Biochemist: The target is a cytochrome c from Pseudomonadota, possibly just one domain, and the binder is a nanobody.

Target sequence: MNKKIVLLLLLLMVSMPHAESDIDHESAIGSQLPNHIRSLLIEEMQAITTSMDVIFRALVAGEHDQVVPQAQAIHDSFIMAQKMTEADSKTLEEVLPEEFIKRDQAFHHLSAELAEAARNKDQAKQFKLYQDMQQACLACHQKHALDRFPNLKSESIGE

Starting nanobody: QVQLVESGGGLVQAGDSLRLACAASGITRLINSMGWFRQAPGKEREYIARIEWYLGITYYADSVKGRYTISRDNAKNTAYLQMNSLKPEDTANYYCAAEMRYGSRGPAGGADYWGQGTQVTVSS

The two are predicted to dock like this:
Amino acid sequence: MNKKIVLLLLLLMVSMPHAESDIDHESAIGSQLPNHIRSLLIEEMQAITTSMDVIFRALVAGEHDQVVPQAQAIHDSFIMAQKMTEADSKTLEEVLPEEFIKRDQAFHHLSAELAEAARNKDQAKQFKLYQDMQQACLACHQKHALDRFPNLKSESIGE
Amino acid sequence: QVQLVESGGGLVQAGDSLRLACAASGITRLINSMGWFRQAPGKEREYIARIEWYLGITYYADSVKGRYTISRDNAKNTAYLQMNSLKPEDTANYYCAAEMRYGSRGPAGGADYWGQGTQVTVSS
Repeated sequence: MNKKIVLLLLLLMVSMPHAESDIDHESAIGSQLPNHIRSLLIEEMQAITTSMDVIFRALVAGEHDQVVPQAQAIHDSFIMAQKMTEADSKTLEEVLPEEFIKRDQAFHHLSAELAEAARNKDQAKQFKLYQDMQQACLACHQKHALDRFPNLKSESIGE
Repeated sequence: QVQLVESGGGLVQAGDSLRLACAASGITRLINSMGWFRQAPGKEREYIARIEWYLGITYYADSVKGRYTISRDNAKNTAYLQMNSLKPEDTANYYCAAEMRYGSRGPAGGADYWGQGTQVTVSS
């Protein structure tokens, strides 16, 4: 959180002693995670971004056989799972809202559908699924990561 | 850590129905999917059905499609397998399995946790 956000929270605390109960912890999930777990989440997001870039280039070139392994890699992404302890998993269960978990499952399901559309060489469906995946990234970041992506705080989402 | 406990197995006649249940405990909010496998004596373990935990999307092996239905009750952390029109060849030990999204072991492309199994025996 930048210094402007901290200042605003302090002002709310002075004027309303219970204002801290109004803080939307769901909008800044990354800041509620221990540093090592947050680092794993960032690493997973970077890997997804890399795959999405390759998929974009493959889609506009009609290279279906390059889309398949990249979409599968997004679906099979296990960076956090491979490097977390049991205590980390318990912490994650306590911190993650159910909506975050549902969005994560839905995103990885979209990636599985993209891989299948690429196996079928269905170009139109691949483009639609790629767009749906982009919208899912935006929606999840806007709901849960406004501390990291403050420019997504907008009144006109969905226009 | 997730523990899985199956129930509902038993001895039935051909044509009967049976409902298996798999109760999950532990870190259940991180379950990605739950499924059922079976193993007849002397045979390889066979995939039966799987349900995505939050989306509710179901998948079935061809061998049981149309006869078996998988469902879940997220509030009870329980998956169910409704088995209809049972045949003697459905006789097997039935295993519940869970795939985890976070904090799971092993990348084997399969289940991370297994139940102990429940025996289903279908007589002629």

What is the site like?

Structural biologist: It is mostly helical, with some loop residues, and runs from about target S77 to H109. All structures and binding effects here are computed, not measured. Numbering is sequential along each chain, with no antibody scheme.

Biochemist: Each design edits the best design so far. What does N to W at position 32, in CDR1, do?

Structural biologist: It is predicted to improve binding and is carried forward. The asparagine hydrogen-bonds to target Q105. Tryptophan keeps the backbone bond and packs against target D104, Q105 and H108, so its broad ring probably covers this helix better.

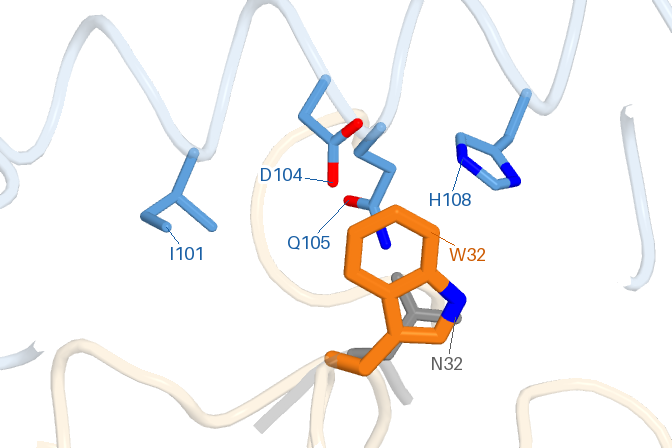
N to W at position 32 beside target D104, Q105 and H108, with the old side chain gray, the new orange and the target blue. In every panel, a dashed line is a polar contact in that particular model; some don't hold up in repeat predictions, and the text doesn't count them.

Biochemist: What about E to D at position 52, in CDR2, with G to S at 103, in CDR3?

Structural biologist: The modelled interface deteriorates. The shorter acid packs on target Q105, while serine, like glycine, only grazes target A81. Binder T28 loses its backbone bond to target E93, but neither edit can be singled out.

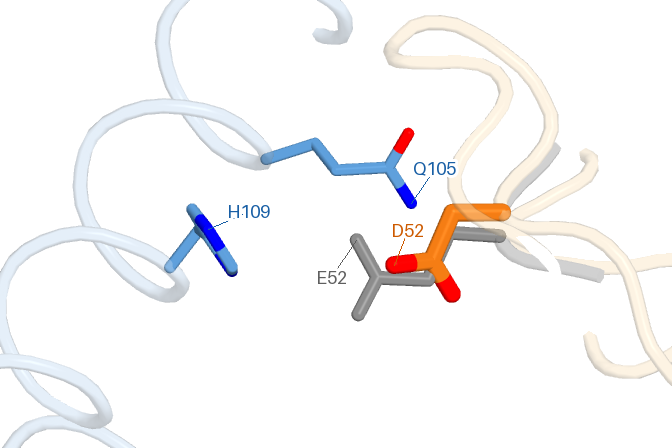
E to D at position 52, near target Q105 and H109.

Biochemist: And G to S at position 103 alone?

Structural biologist: That is predicted to weaken binding greatly. The faint contact with target A81 persists, and binder R29 leaves target E98 while other contacts form. These changes don't explain so large a drop.

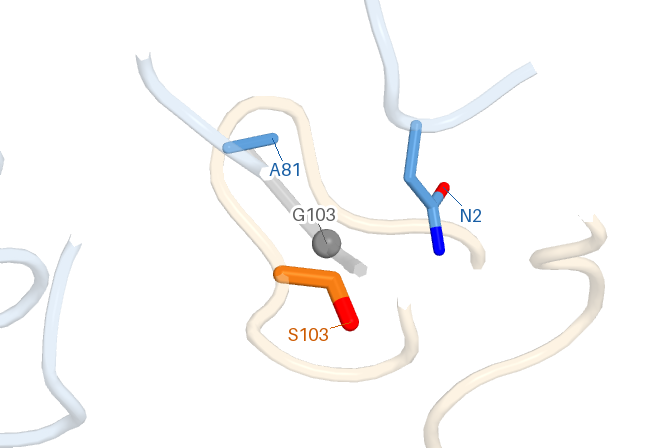
G to S at position 103, near target A81.

Biochemist: How about G to L at position 26, R to K at 101 and Y to I at 102?

Structural biologist: Together they are predicted to impair binding severely, with no reliable placement of the nanobody. Beforehand, binder R101 forms salt bridges with target E44 and D104, and binder Y102 lies against target M80, M84, L92 and L96. Disturbing both may remove an anchor.

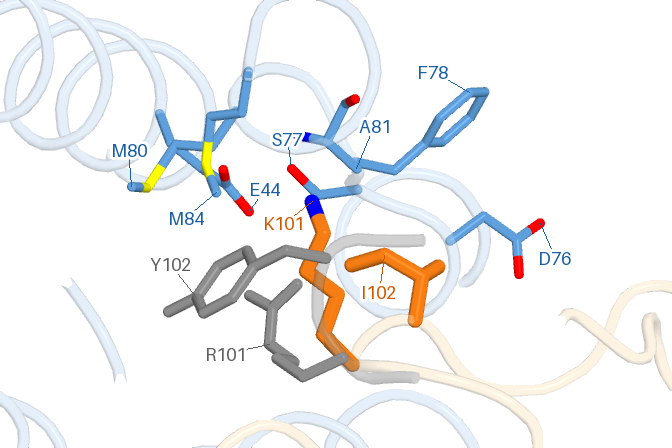
Y to I at position 102 and R to K at 101, overlaid on the earlier pose near target E44, M80 and M84.

Biochemist: Take I to F at position 27, L to G at 55 and G to A at 103.

Structural biologist: These are predicted to weaken binding. Phenylalanine keeps target E93 but loses K90. In CDR2, glycine gives up the leucine's packing on target Q105, A106 and H109, a plausible cost, while alanine makes only faint contacts.

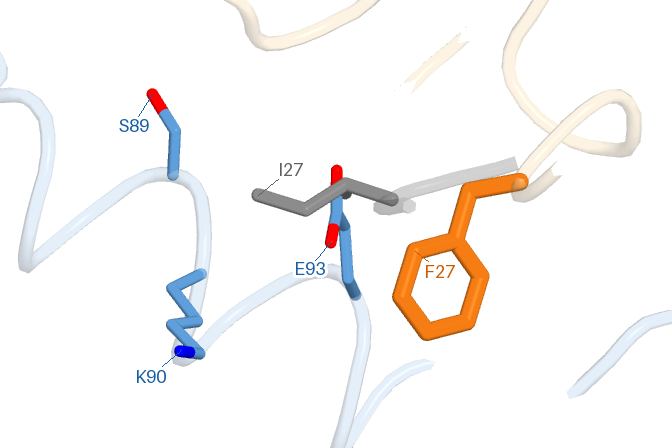
I to F at position 27, near target S89, K90 and E93.

Biochemist: What happens with W to Q at position 32, L to G at 55 and G to P at 106?

Structural biologist: The modelled interface deteriorates sharply, and the nanobody shifts. Glutamine and proline find no lasting contact, and glycine just brushes target H109. Losing both large side chains around target Q105 probably loosens the grip.

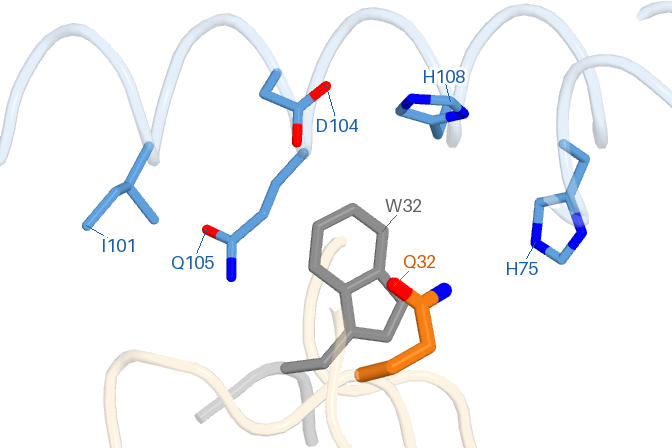
W to Q at position 32, near target D104, Q105 and H108.

Biochemist: And R to K at position 29, S to P at 104 and G to P at 110?

Structural biologist: The modelled interface improves, and all three are kept. Lysine retains the arginine's hydrogen bonds to the backbone of target E93 and L96 and adds packing on target I101. Binder P104 meets target T85 and E86, where serine had no stable contact. Binder P110 stays off the target, though prolines may stiffen CDR3. The credit can't be divided.

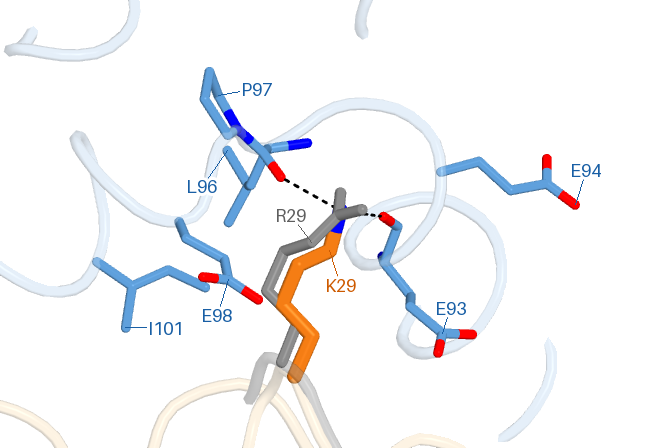
R to K at position 29, near target E93, L96, E98 and I101.

Biochemist: What of I to L at position 27 with G to S at 103?

Structural biologist: The pair is predicted to strengthen binding, giving a new best design so far. Leucine adds target K90 to the isoleucine's contacts with S89 and E93. Serine touches little, but binder R105 now packs on target F78 and bonds backbone to backbone with A81. Serine's earlier cost may therefore depend on its surroundings, which now include binder P104.

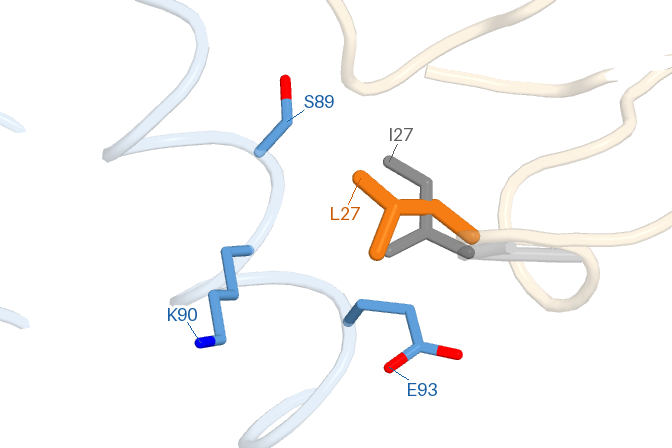
I to L at position 27, near target S89, K90 and E93.

Biochemist: Consider L to F at position 55, Y to E at 59 and Y to N at 102.

Structural biologist: They are predicted to impair binding heavily, leaving the pose uncertain. Binder Y59 hardly reaches the target, but binder L55 packs along its helix and binder Y102 covers target L92, L96 and I101. Small, polar asparagine probably suits that greasy patch poorly.

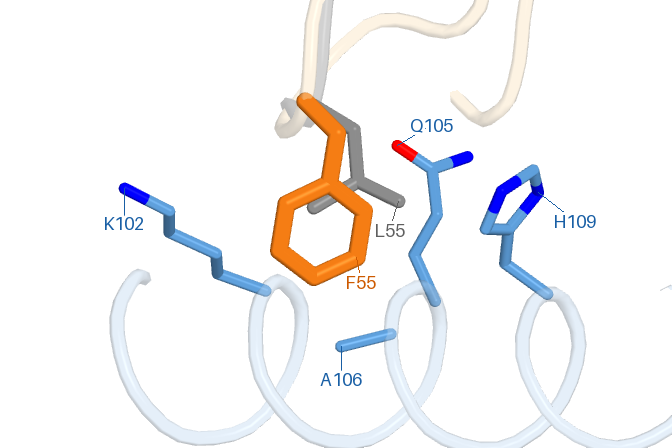
L to F at position 55, overlaid on the earlier pose near target K102, Q105, A106 and H109.

Biochemist: How does L to H at position 55 fare with M to L at 100?

Structural biologist: This design is predicted to weaken binding. Histidine holds target Q105 and H109 but loses K102 and A106, suggesting that leucine's nonpolar branch fits better. Binder position 100 has no steady contact either way.

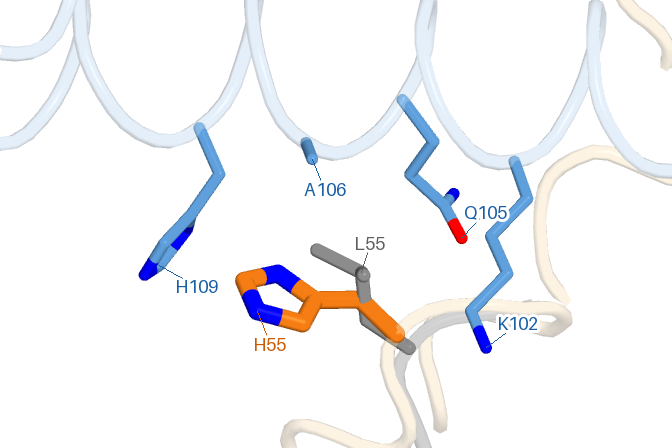
L to H at position 55, near target K102, Q105, A106 and H109.

Biochemist: And L to I at position 27, W to Y at 32 and P to S at 104?

Structural biologist: Here the modelled interface deteriorates greatly. Isoleucine keeps the same partners, but the smaller tyrosine ring loses target D104 and H108, and backbone bonds to target Q105 disappear. Serine trades packing on target M84, T85 and E86 for a backbone bond to A81.

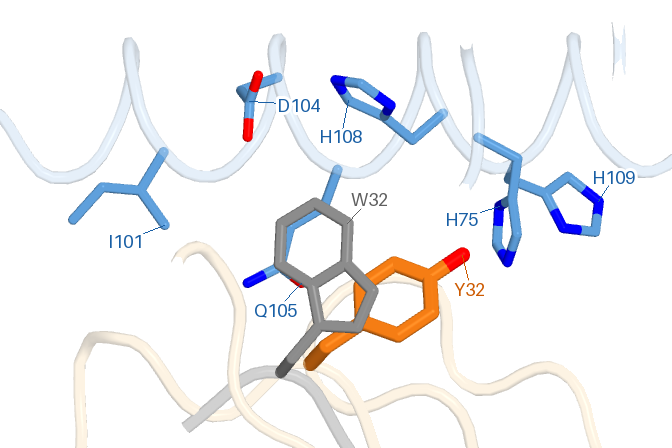
W to Y at position 32, near target D104, Q105 and H108.

Biochemist: What about W to Y at position 32, Y to S at 54 and R to A at 101?

Structural biologist: These are predicted to weaken binding drastically, and no dependable pose emerges. All three shrink contacting side chains. Besides the tryptophan, binder Y54 had packed on target E98, I101 and K102, and binder R101 had engaged target S77 and F78.

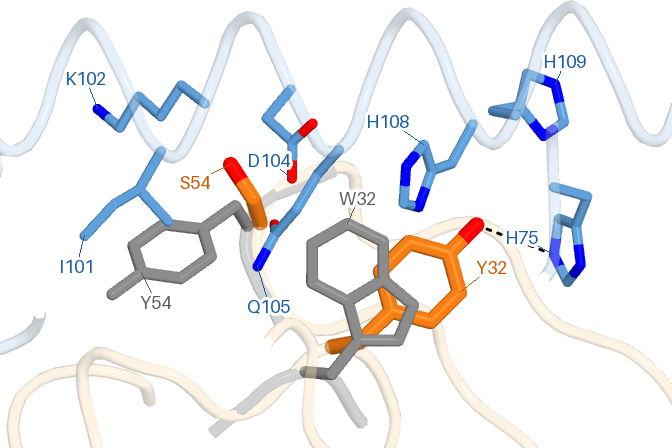
W to Y at position 32 and Y to S at 54, near target I101, K102, Q105 and H108.

Biochemist: Take T to S at position 28, E to Q at 52 and Y to F at 102.

Structural biologist: The modelled interface deteriorates markedly. Serine packs on target E93, and glutamine stays on target Q105. Phenylalanine finds nonpolar partners but lacks the hydroxyl to bond with target D104, and binder L27 loses target S89 and E93. Either loss could matter.

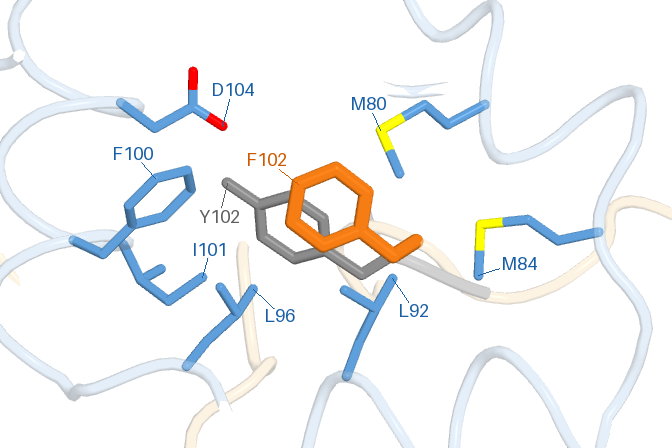
Y to F at position 102, near target L92, L96, F100 and D104.

Biochemist: And K to R at position 29, L to F at 30 and Y to P at 54?

Structural biologist: They are predicted to impair binding greatly, with no trustworthy placement. Arginine was accommodated earlier, so suspicion falls on phenylalanine crowding target S89 and E93, where leucine sat, or on proline, which removes the tyrosine ring and a backbone hydrogen-bond donor.

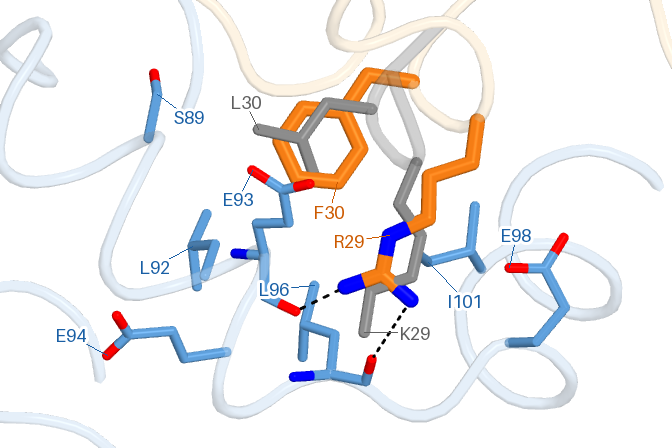
K to R at position 29 and L to F at 30, near target S89, E93 and L96.

Biochemist: What do Y to I at position 54 and R to K at 101 do?

Structural biologist: They are predicted to weaken binding severely, and the pose is again unresolved. Isoleucine may not replace the ring against target E98, I101 and K102, or lysine may not reproduce arginine's hold on target S77 and F78.

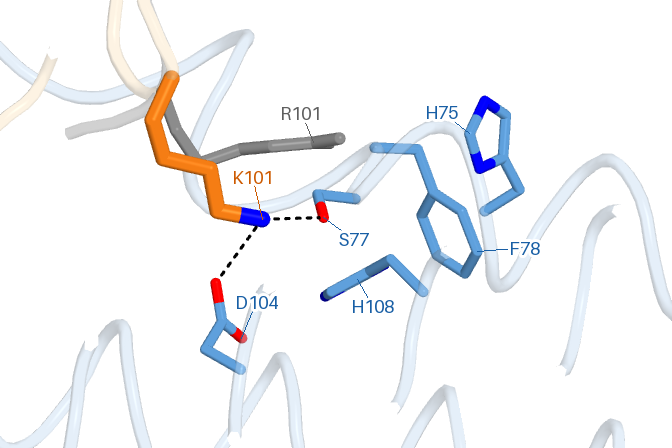
R to K at position 101, near target S77 and F78.

Biochemist: How about W to Q at position 32, L to Q at 55 and Y to L at 59?

Structural biologist: The modelled interface deteriorates steeply. Binder Q32 keeps only a backbone bond to target Q105. Binder Q55 gains a bond to the backbone of target K102 but loses H109, as does binder L59. The new polar contacts apparently can't repay the lost packing.

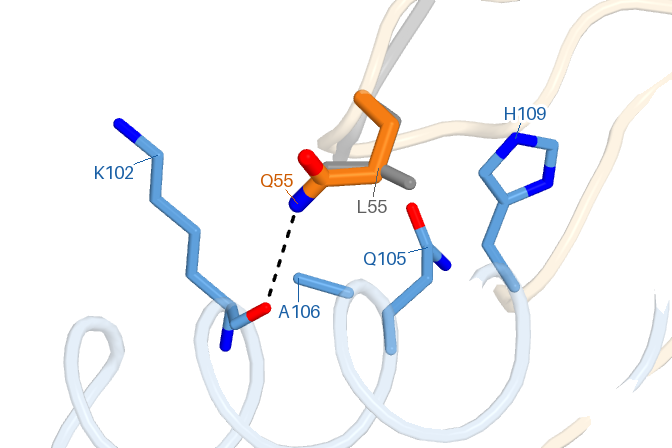
L to Q at position 55, near target K102, Q105, A106 and H109.

Biochemist: And E to A at position 99, in CDR3?

Structural biologist: That edit is predicted to impair binding strongly, although the glutamate only skims target F78 and alanine has no steady contact. Binder R101 and Y102 lose hydrogen bonds to target S77 and S89 respectively, so the glutamate may support the loop's shape.

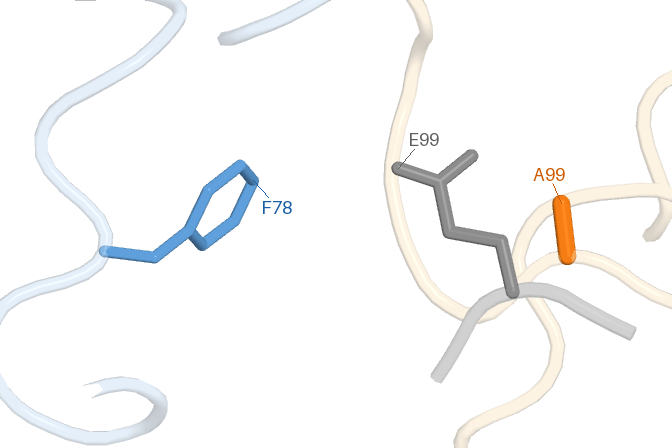
E to A at position 99, near target F78.

Biochemist: What about Y to L at position 102?

Structural biologist: It is predicted to weaken binding greatly. Leucine only brushes target M84 and S89, losing the packing on target L92, L96 and I101 and the bonds to S89 and D104. Being nonpolar seems insufficient without tyrosine's reach and hydroxyl.

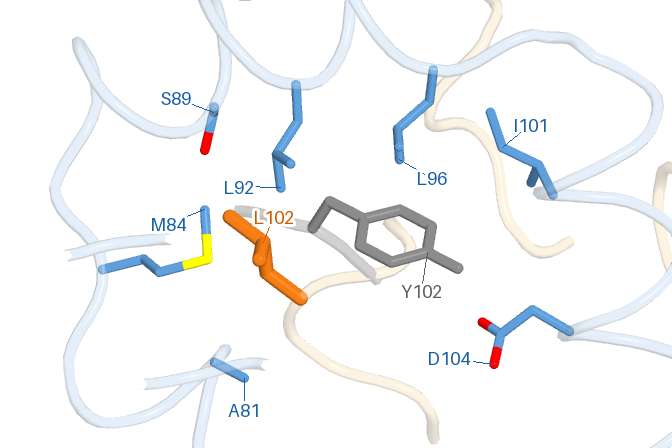
Y to L at position 102, near target L92, L96, I101 and D104.

Biochemist: Which design comes out best overall?

Structural biologist: The one carrying L27, K29, W32, S103, P104 and P110. It is predicted to improve binding greatly over the start, and its interface is modelled with confidence.

Final nanobody: QVQLVESGGGLVQAGDSLRLACAASGLTKLIWSMGWFRQAPGKEREYIARIEWYLGITYYADSVKGRYTISRDNAKNTAYLQMNSLKPEDTANYYCAAEMRYSPRGPAGPADYWGQGTQVTVSS

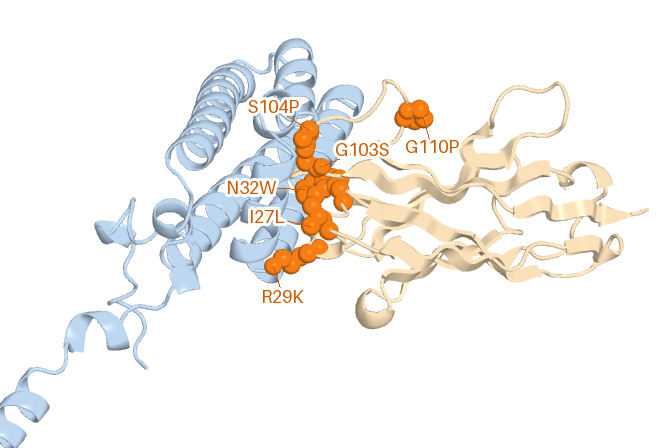
The final complex, with the target pale blue, the binder pale orange and side chains that differ from the start as orange spheres.

Biochemist: So what does this target want from a binder?

Structural biologist: The predictions favor broad packing around target Q105, from tryptophan at binder position 32, tyrosine at 54 and leucine at 55, all bonding to it through their backbones. They favor tyrosine at binder 102, covering target L92, L96 and I101 while bonding to D104, and glutamate at binder 99, probably as loop support.

With less certainty, because these edits come in groups, they favor binder L27, K29 and L30 around target E93, arginine at binder 101 against target S77 and F78, and prolines at binder 104 and 110. They disfavor shrinking the aromatic anchors, making position 55 tiny or polar, and adding serine at 103 without the accompanying edits.